# Edits to a nanobody directed at an anti-sigma factor antagonist

The starting design was a nanobody (VHH) modelled against an anti-sigma factor antagonist from Muribaculaceae, with its CDR3 loop lying along the target's N-terminal strand. All structures and binding effects described here, however plausible, were predicted and not measured.

Target sequence: MNVYLTQTGNHFDVAVSGNVDTQTAPEFINAVEPLRVLKNGSICIDCQRMEYISSTGLRAFVILLKTAKANNTTLIIKNLVPTVKELFDITGFSHIFSIE

Starting design: DVQLVESGGGLVQPGGSLRLSCAASGRPLSTYFTGWFRQAPGKAREFVVAIDTGGGTYDAVSLEGRFTISRDNAKNTVYLQINSLRPEDTAVYYCASKRPGSVIIVNSPDEYDYWGQGTLVTVSS

Residues are numbered sequentially along each chain, not by an antibody scheme. In CDR3, Ser102, Ile104 and Val106 formed backbone hydrogen bonds with target Val3 and Leu5, much as neighbouring strands do in a sheet. Ile105 rested on target Leu5, and Asn107 met target Thr6 and Gln7. The loop also reached a helix, where Ser102 hydrogen-bonded to target Glu27 and Val103 touched target Ala31. Target Tyr4 was surrounded by Phe33 of CDR1, Asp52 and Tyr58 of CDR2, and Ile104 and Val106 of CDR3. Asp52 also formed a salt bridge with Arg49 in a target loop.

1. F33W in CDR1 and E111S in CDR3 together likely disfavored complex formation. Phe33 had rested against target Tyr4, whereas Glu111 had no stable contact with the target. The variant could not be placed with confidence. The larger indole may have crowded Tyr4, but the two edits were not separated. The starting design was kept.

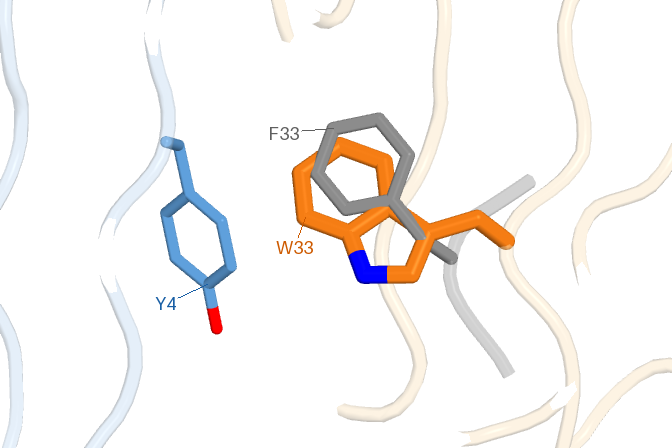
F33W beside target Tyr4, with the old side chain in gray, the new one in orange and the target residue in blue. Dashes in these pictures mark polar contacts in a single prediction; the text counts only contacts that most of the models share.

2. All told, the variant with G56F in CDR2 and V103I in CDR3 was predicted to bind much as the starting design did. Gly56 had only grazed target Arg49, whereas Phe56 lay against both Gln48 and Arg49 of the target. Ile103 kept the contact with target Ala31. However, Ser102 and Ile104 lost their backbone hydrogen bonds to target Val3, which may have offset the added packing. Neither edit was carried forward.

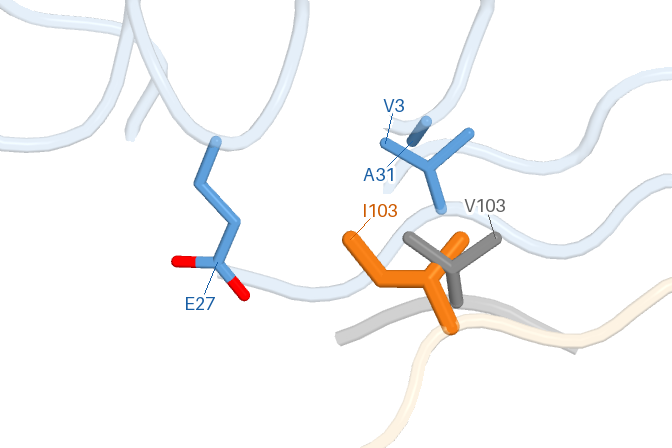
V103I with target Val3, Glu27 and Ala31.

3. In the prediction, the N107I variant seemed to bind less strongly than the starting design. Asn107 had sat against target Thr6 and hydrogen-bonded to the backbone of target Gln7. With isoleucine, no reliable binding mode emerged. A hydrocarbon side chain cannot replace an amide as a hydrogen-bonding partner, which plausibly explained the loss. The edit was dropped.

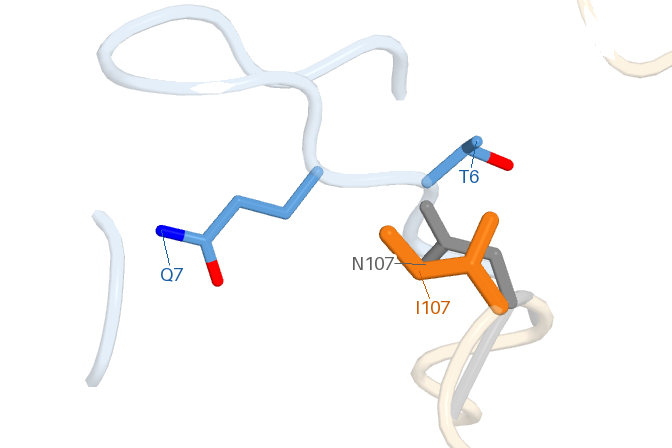
N107I laid onto the earlier design's pose, with target Thr6 and Gln7.

4. Our model estimated that G56S with V106P diminished binding. Gly56 had made little contact, but Val106 had packed against target Tyr4 and Leu5 and paired with the Leu5 backbone. The variant's position on the target was uncertain. Proline lacks a backbone NH and fits poorly within a paired strand, so it was the likelier cause, although it was not tested alone. Both edits were discarded.

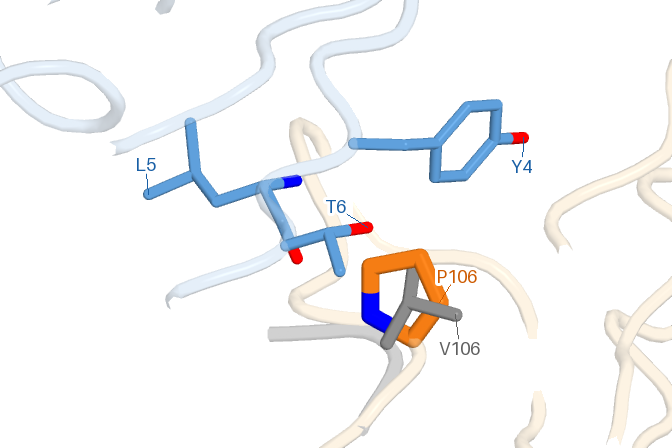
V106P laid onto the earlier design's pose, with target Tyr4, Leu5 and Thr6.

5. G55S in CDR2 with S102D in CDR3 likely disfavored complex formation. Gly55 had no persistent contact, while Ser102 had hydrogen-bonded to the backbone of target Val3 and to target Glu27. No dependable complex was obtained. Aspartate would bring a negative charge close to that glutamate, suggesting repulsion, though an effect of G55S on loop shape could not be excluded. The starting design remained the best design so far.

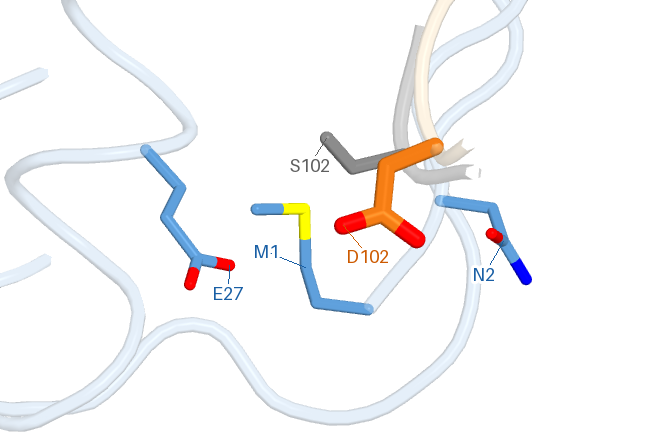
S102D with target Met1, Asn2 and Glu27.

6. Overall, the variant combining G56F, Y58W and I104V was predicted to bind far more strongly than the starting design. Phe56 packed against target Arg49, whose flat guanidinium group suits an aromatic partner. Trp58 stayed on target Tyr4 but lacked the contact that Tyr58 had made with target Ala15. Val104 retained its packing on Tyr4 and its backbone bonds to target Val3 and Leu5. Unlike design 2, this design gained the Arg49 contact with the strand pairing intact, which may explain the difference, but no single edit could be credited. It became the best design so far, and all three edits were carried forward.

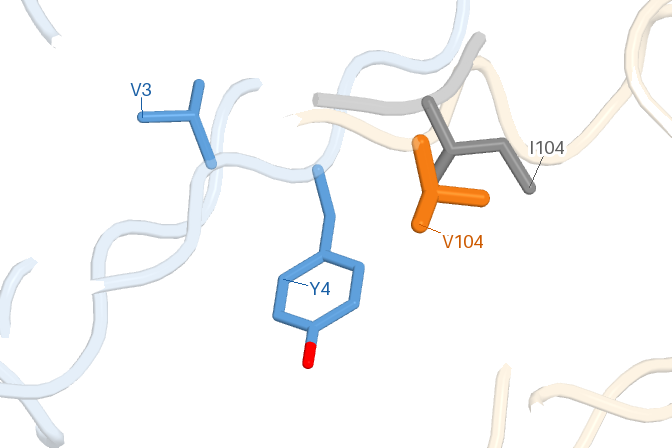
I104V with target Val3 and Tyr4.

7. The variant with F56T, S102Q and V106I appeared in the model to bind less strongly than design 6. Thr56 still touched target Arg49, and Ile106 kept valine's contacts with target Tyr4 and Leu5. However, Gln102 made no lasting contact, and both it and Val104 lacked the backbone bond to target Val3. The salt bridge from Asp52 to target Arg49 also disappeared. These losses probably outweighed a new contact between Trp58 and target Ala15. The edits were not retained.

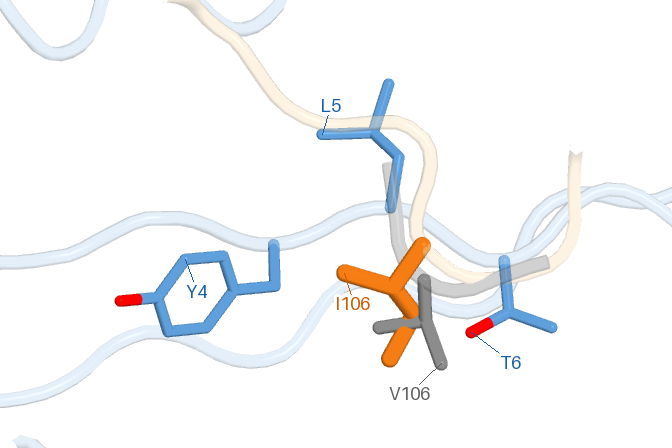
V106I with target Tyr4, Leu5 and Thr6.

8. Our model estimated that D52T greatly diminished binding relative to design 6. Asp52 had formed the salt bridge with target Arg49, and the threonine variant could not be reliably positioned. Threonine is similar in size but neutral and branched, so this single edit suggested that the carboxylate was an important anchor for CDR2. Asp52 was kept.

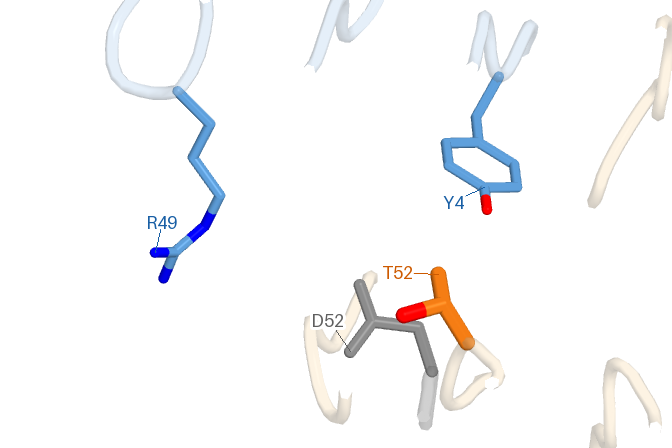
D52T with target Tyr4 and Arg49.

9. S102G likely disfavored complex formation compared with design 6. Gly102 lost serine's backbone bond to target Val3, and Val104 lost its bond to the same residue. Glycine has the backbone groups needed for pairing, so the effect was presumably indirect, with the residue at 102 influencing whether this end of CDR3 held a strand-like shape. The edit was dropped.

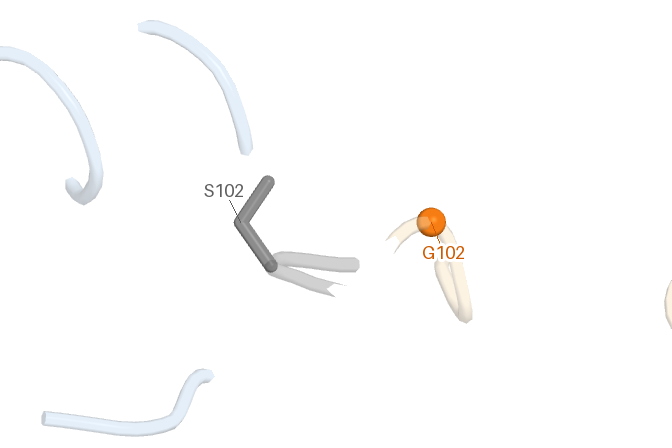
S102G, with the old binder laid onto the new pose and no target residue near enough to be drawn.

10. All told, the F33I variant was expected to bind more weakly than design 6. Ile33 still touched target Tyr4. Elsewhere, Trp58 and Val106 gained contacts with target Thr6, and Val103 with target Leu5, so the contacts did not explain the decline. A flat phenyl ring may simply have fitted Tyr4 better than a branched aliphatic group. Phe33 was retained.

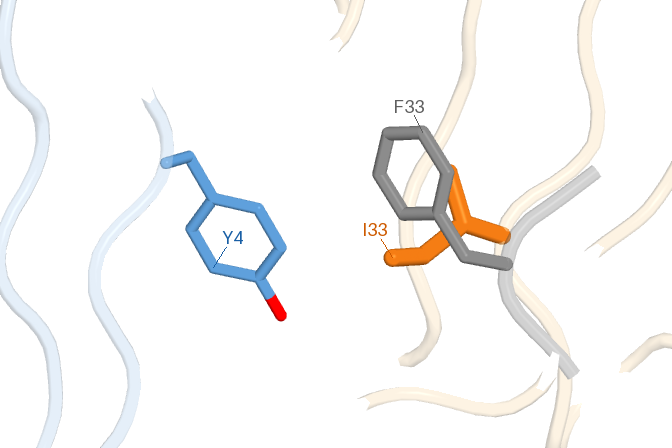
F33I with target Tyr4.

11. By prediction, the G101S variant seemed to bind far more strongly than design 6. This CDR3 position made a backbone hydrogen bond to target Asn2 both before and after the edit, so no new contact accounted for the gain. One possibility was that serine, being less flexible than glycine, steadied the loop where it joined the target strand. This variant became the best design so far.

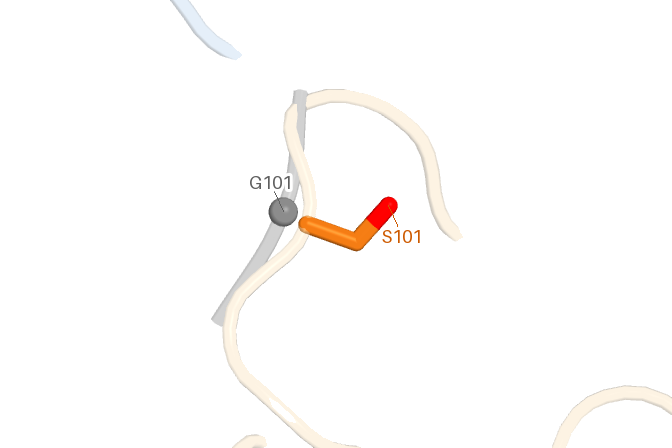
G101S, with no target residue near enough to be drawn.

12. Our model estimated that F56S, W58L and S101G together sharply diminished binding. Ser56 hydrogen-bonded to target Arg49 in place of the aromatic packing, and the smaller Leu58 remained against target Tyr4. Asp52 exchanged its salt bridge with Arg49 for a hydrogen bond to Tyr4. In CDR3, Gly101 no longer held target Asn2, and Ser102 and Val104 lost their backbone bonds to target Val3. Reversing the edit of design 11 probably contributed, but its share could not be separated from that of the CDR2 edits. Design 11 was kept.

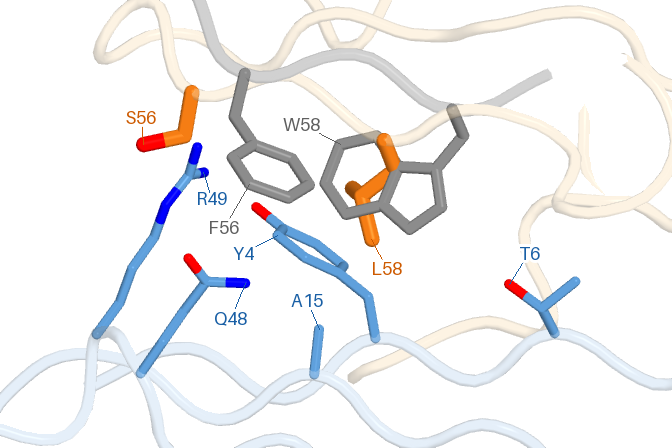
W58L and F56S with target Tyr4, Thr6, Ala15, Gln48 and Arg49.

13. The combination of F33N, S101D and I105R likely disfavored complex formation relative to design 11. Asp101 preserved the backbone bond to target Asn2, and Arg105 lay on target Leu5 as isoleucine had. Asn33, however, scarcely reached target Tyr4. Loss of the phenyl ring was the most evident explanation and agreed with design 10, although the two new charges may also have mattered. None of the edits was carried forward.

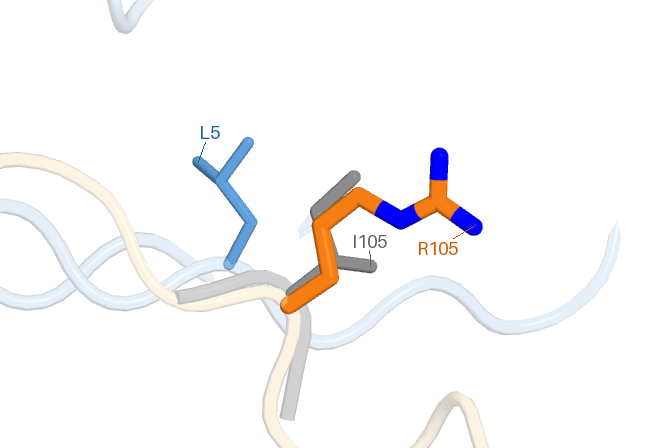
I105R with target Leu5.

14. On balance, the variant with F56Y and S102Y was predicted to bind more strongly than design 11. Tyr56 lay against target Arg49 as phenylalanine had. Tyr102 kept the backbone bond to target Val3 and spread across Glu27, Asn30 and Ala31 of the target helix. A ring bearing a hydroxyl suits such a partly polar surface, and this added packing was the likelier source of the gain, though neither edit was tested alone. The variant became the best design so far.

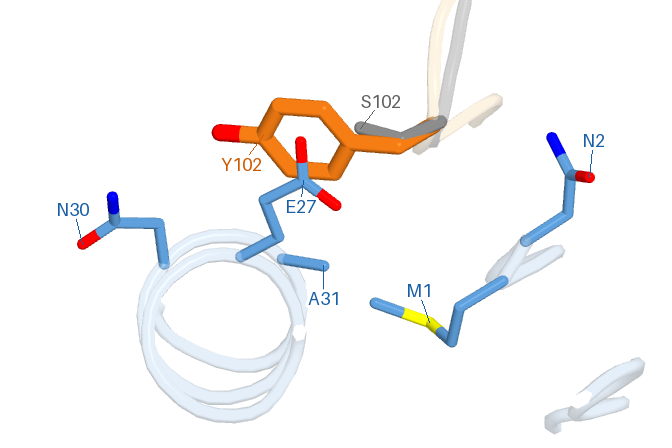
S102Y with target Met1, Asn2, Glu27, Asn30 and Ala31.

15. The N107L variant seemed, as modelled, to bind far less strongly than design 14. Asn107 had still been touching target Thr6 and bonding to the backbone of target Gln7, and the variant yielded no trustworthy placement. Leucine is close to asparagine in size and shape, so this result, with that of design 3, pointed to a need for the polar amide. Asn107 was retained.

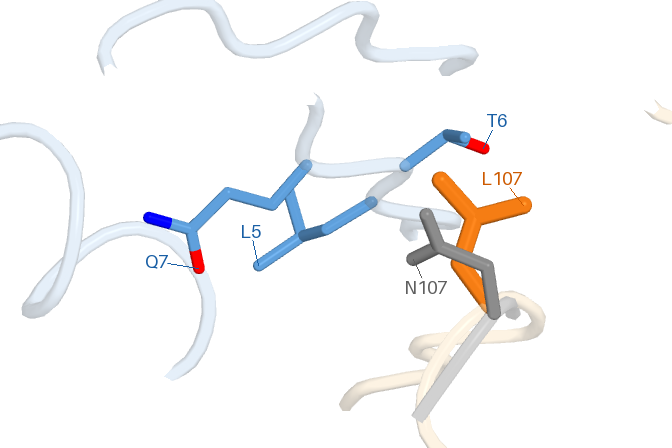
N107L laid onto the earlier design's pose, with target Leu5, Thr6 and Gln7.

16. Our model estimated that I105R alone left binding essentially unchanged from design 14. Arg105 kept the contact with target Leu5 and also reached target Pro34. The aliphatic part of arginine could apparently stand in for isoleucine, which suggested that the decline in design 13 had come from its other edits. With no clear benefit, the edit was not adopted.

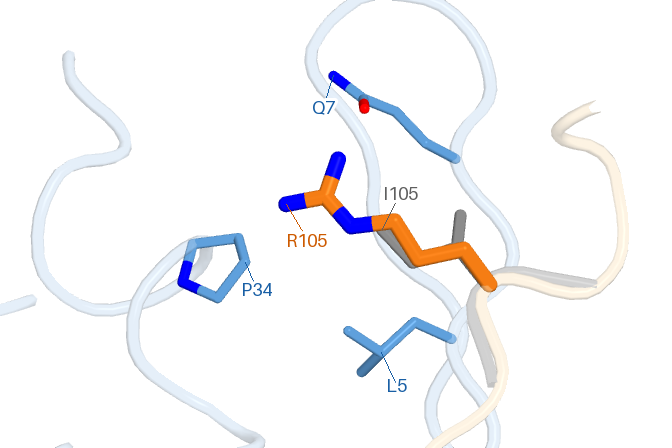
I105R with target Leu5, Gln7 and Pro34.

17. D52E, S101Y and N107S together likely disfavored complex formation to a large degree. The original residues had engaged target Tyr4 and Arg49 (Asp52), Asn2 (Ser101), and Thr6 and Gln7 (Asn107). The variant had no well-defined binding mode. Glutamate kept the charge but may have been too long, tyrosine may have been too bulky, and serine may have fallen short of the Gln7 backbone. These possibilities could not be distinguished, and design 14 was kept.

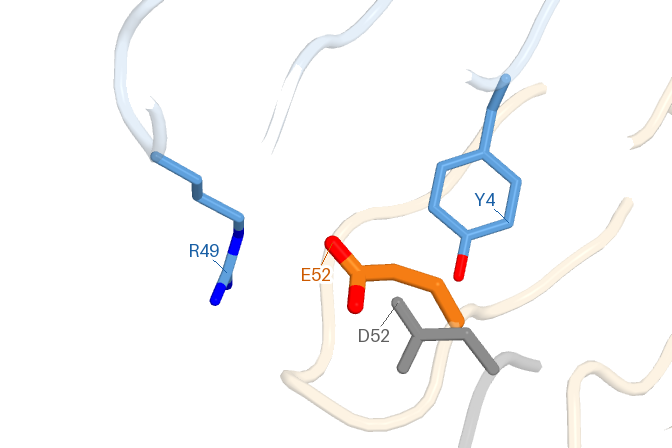
D52E with target Tyr4 and Arg49.

18. All told, the variant with D52F, Y102F and V104S was predicted to bind far more weakly than design 14. It could not be placed with any certainty. Phe52 could not form the salt bridge to target Arg49, and Ser104 offered less nonpolar surface to target Tyr4 and less strand preference than valine. Y102F removed only the hydroxyl from the ring that had covered the target helix and was presumably the mildest change, though it was not isolated. The edits were discarded.

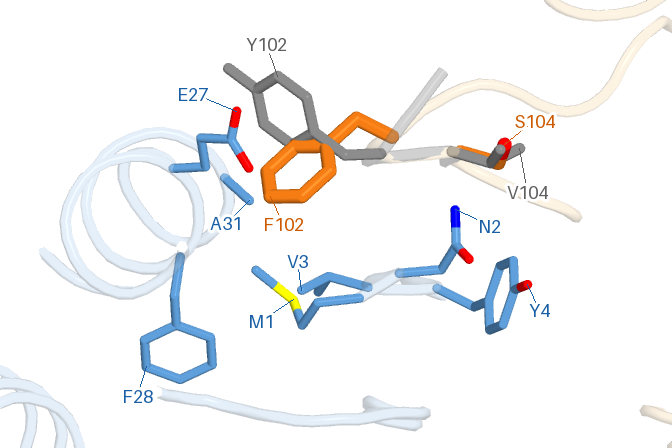
Y102F and V104S with target Met1, Asn2, Val3, Tyr4, Glu27, Phe28 and Ala31.

Design 14 was the best overall, differing from the start by G56Y, Y58W, G101S, S102Y and I104V. It was predicted to bind far more strongly than the starting design, and its interface was modelled with confidence.

Final design: DVQLVESGGGLVQPGGSLRLSCAASGRPLSTYFTGWFRQAPGKAREFVVAIDTGGYTWDAVSLEGRFTISRDNAKNTVYLQINSLRPEDTAVYYCASKRPSYVVIVNSPDEYDYWGQGTLVTVSS

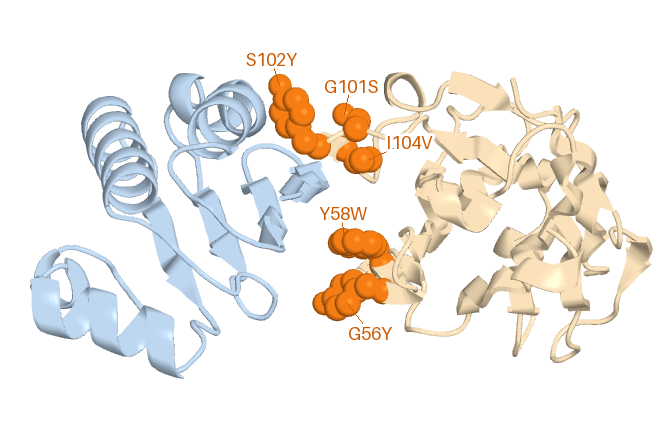
The final complex, with the target in pale blue, the binder in pale orange and the side chains that differ from the start as orange spheres.

The predictions favored a binder whose CDR3 paired with the target's N-terminal strand, through backbone bonds from positions 101, 102, 104 and 106 to target Asn2, Val3 and Leu5. Serine was preferred to glycine at 101, valine served at 104 and 106, and asparagine at 107 held the backbone of target Gln7. Tyr102 and Val103 covered the adjacent target helix, while position 105 accepted either isoleucine or arginine. Around target Tyr4 and Arg49, single edits supported phenylalanine at binder position 33 and aspartate at 52. Aromatic residues at 56, 58 and 102 were also favored, but only on the evidence of combined edits.

The predictions argued against removing the carboxylate at 52, replacing the phenyl ring at 33, placing an aliphatic side chain at 107, or using glycine at 101 or 102. With less certainty, they also disfavored proline at 106 and an acidic residue at 102, next to target Glu27.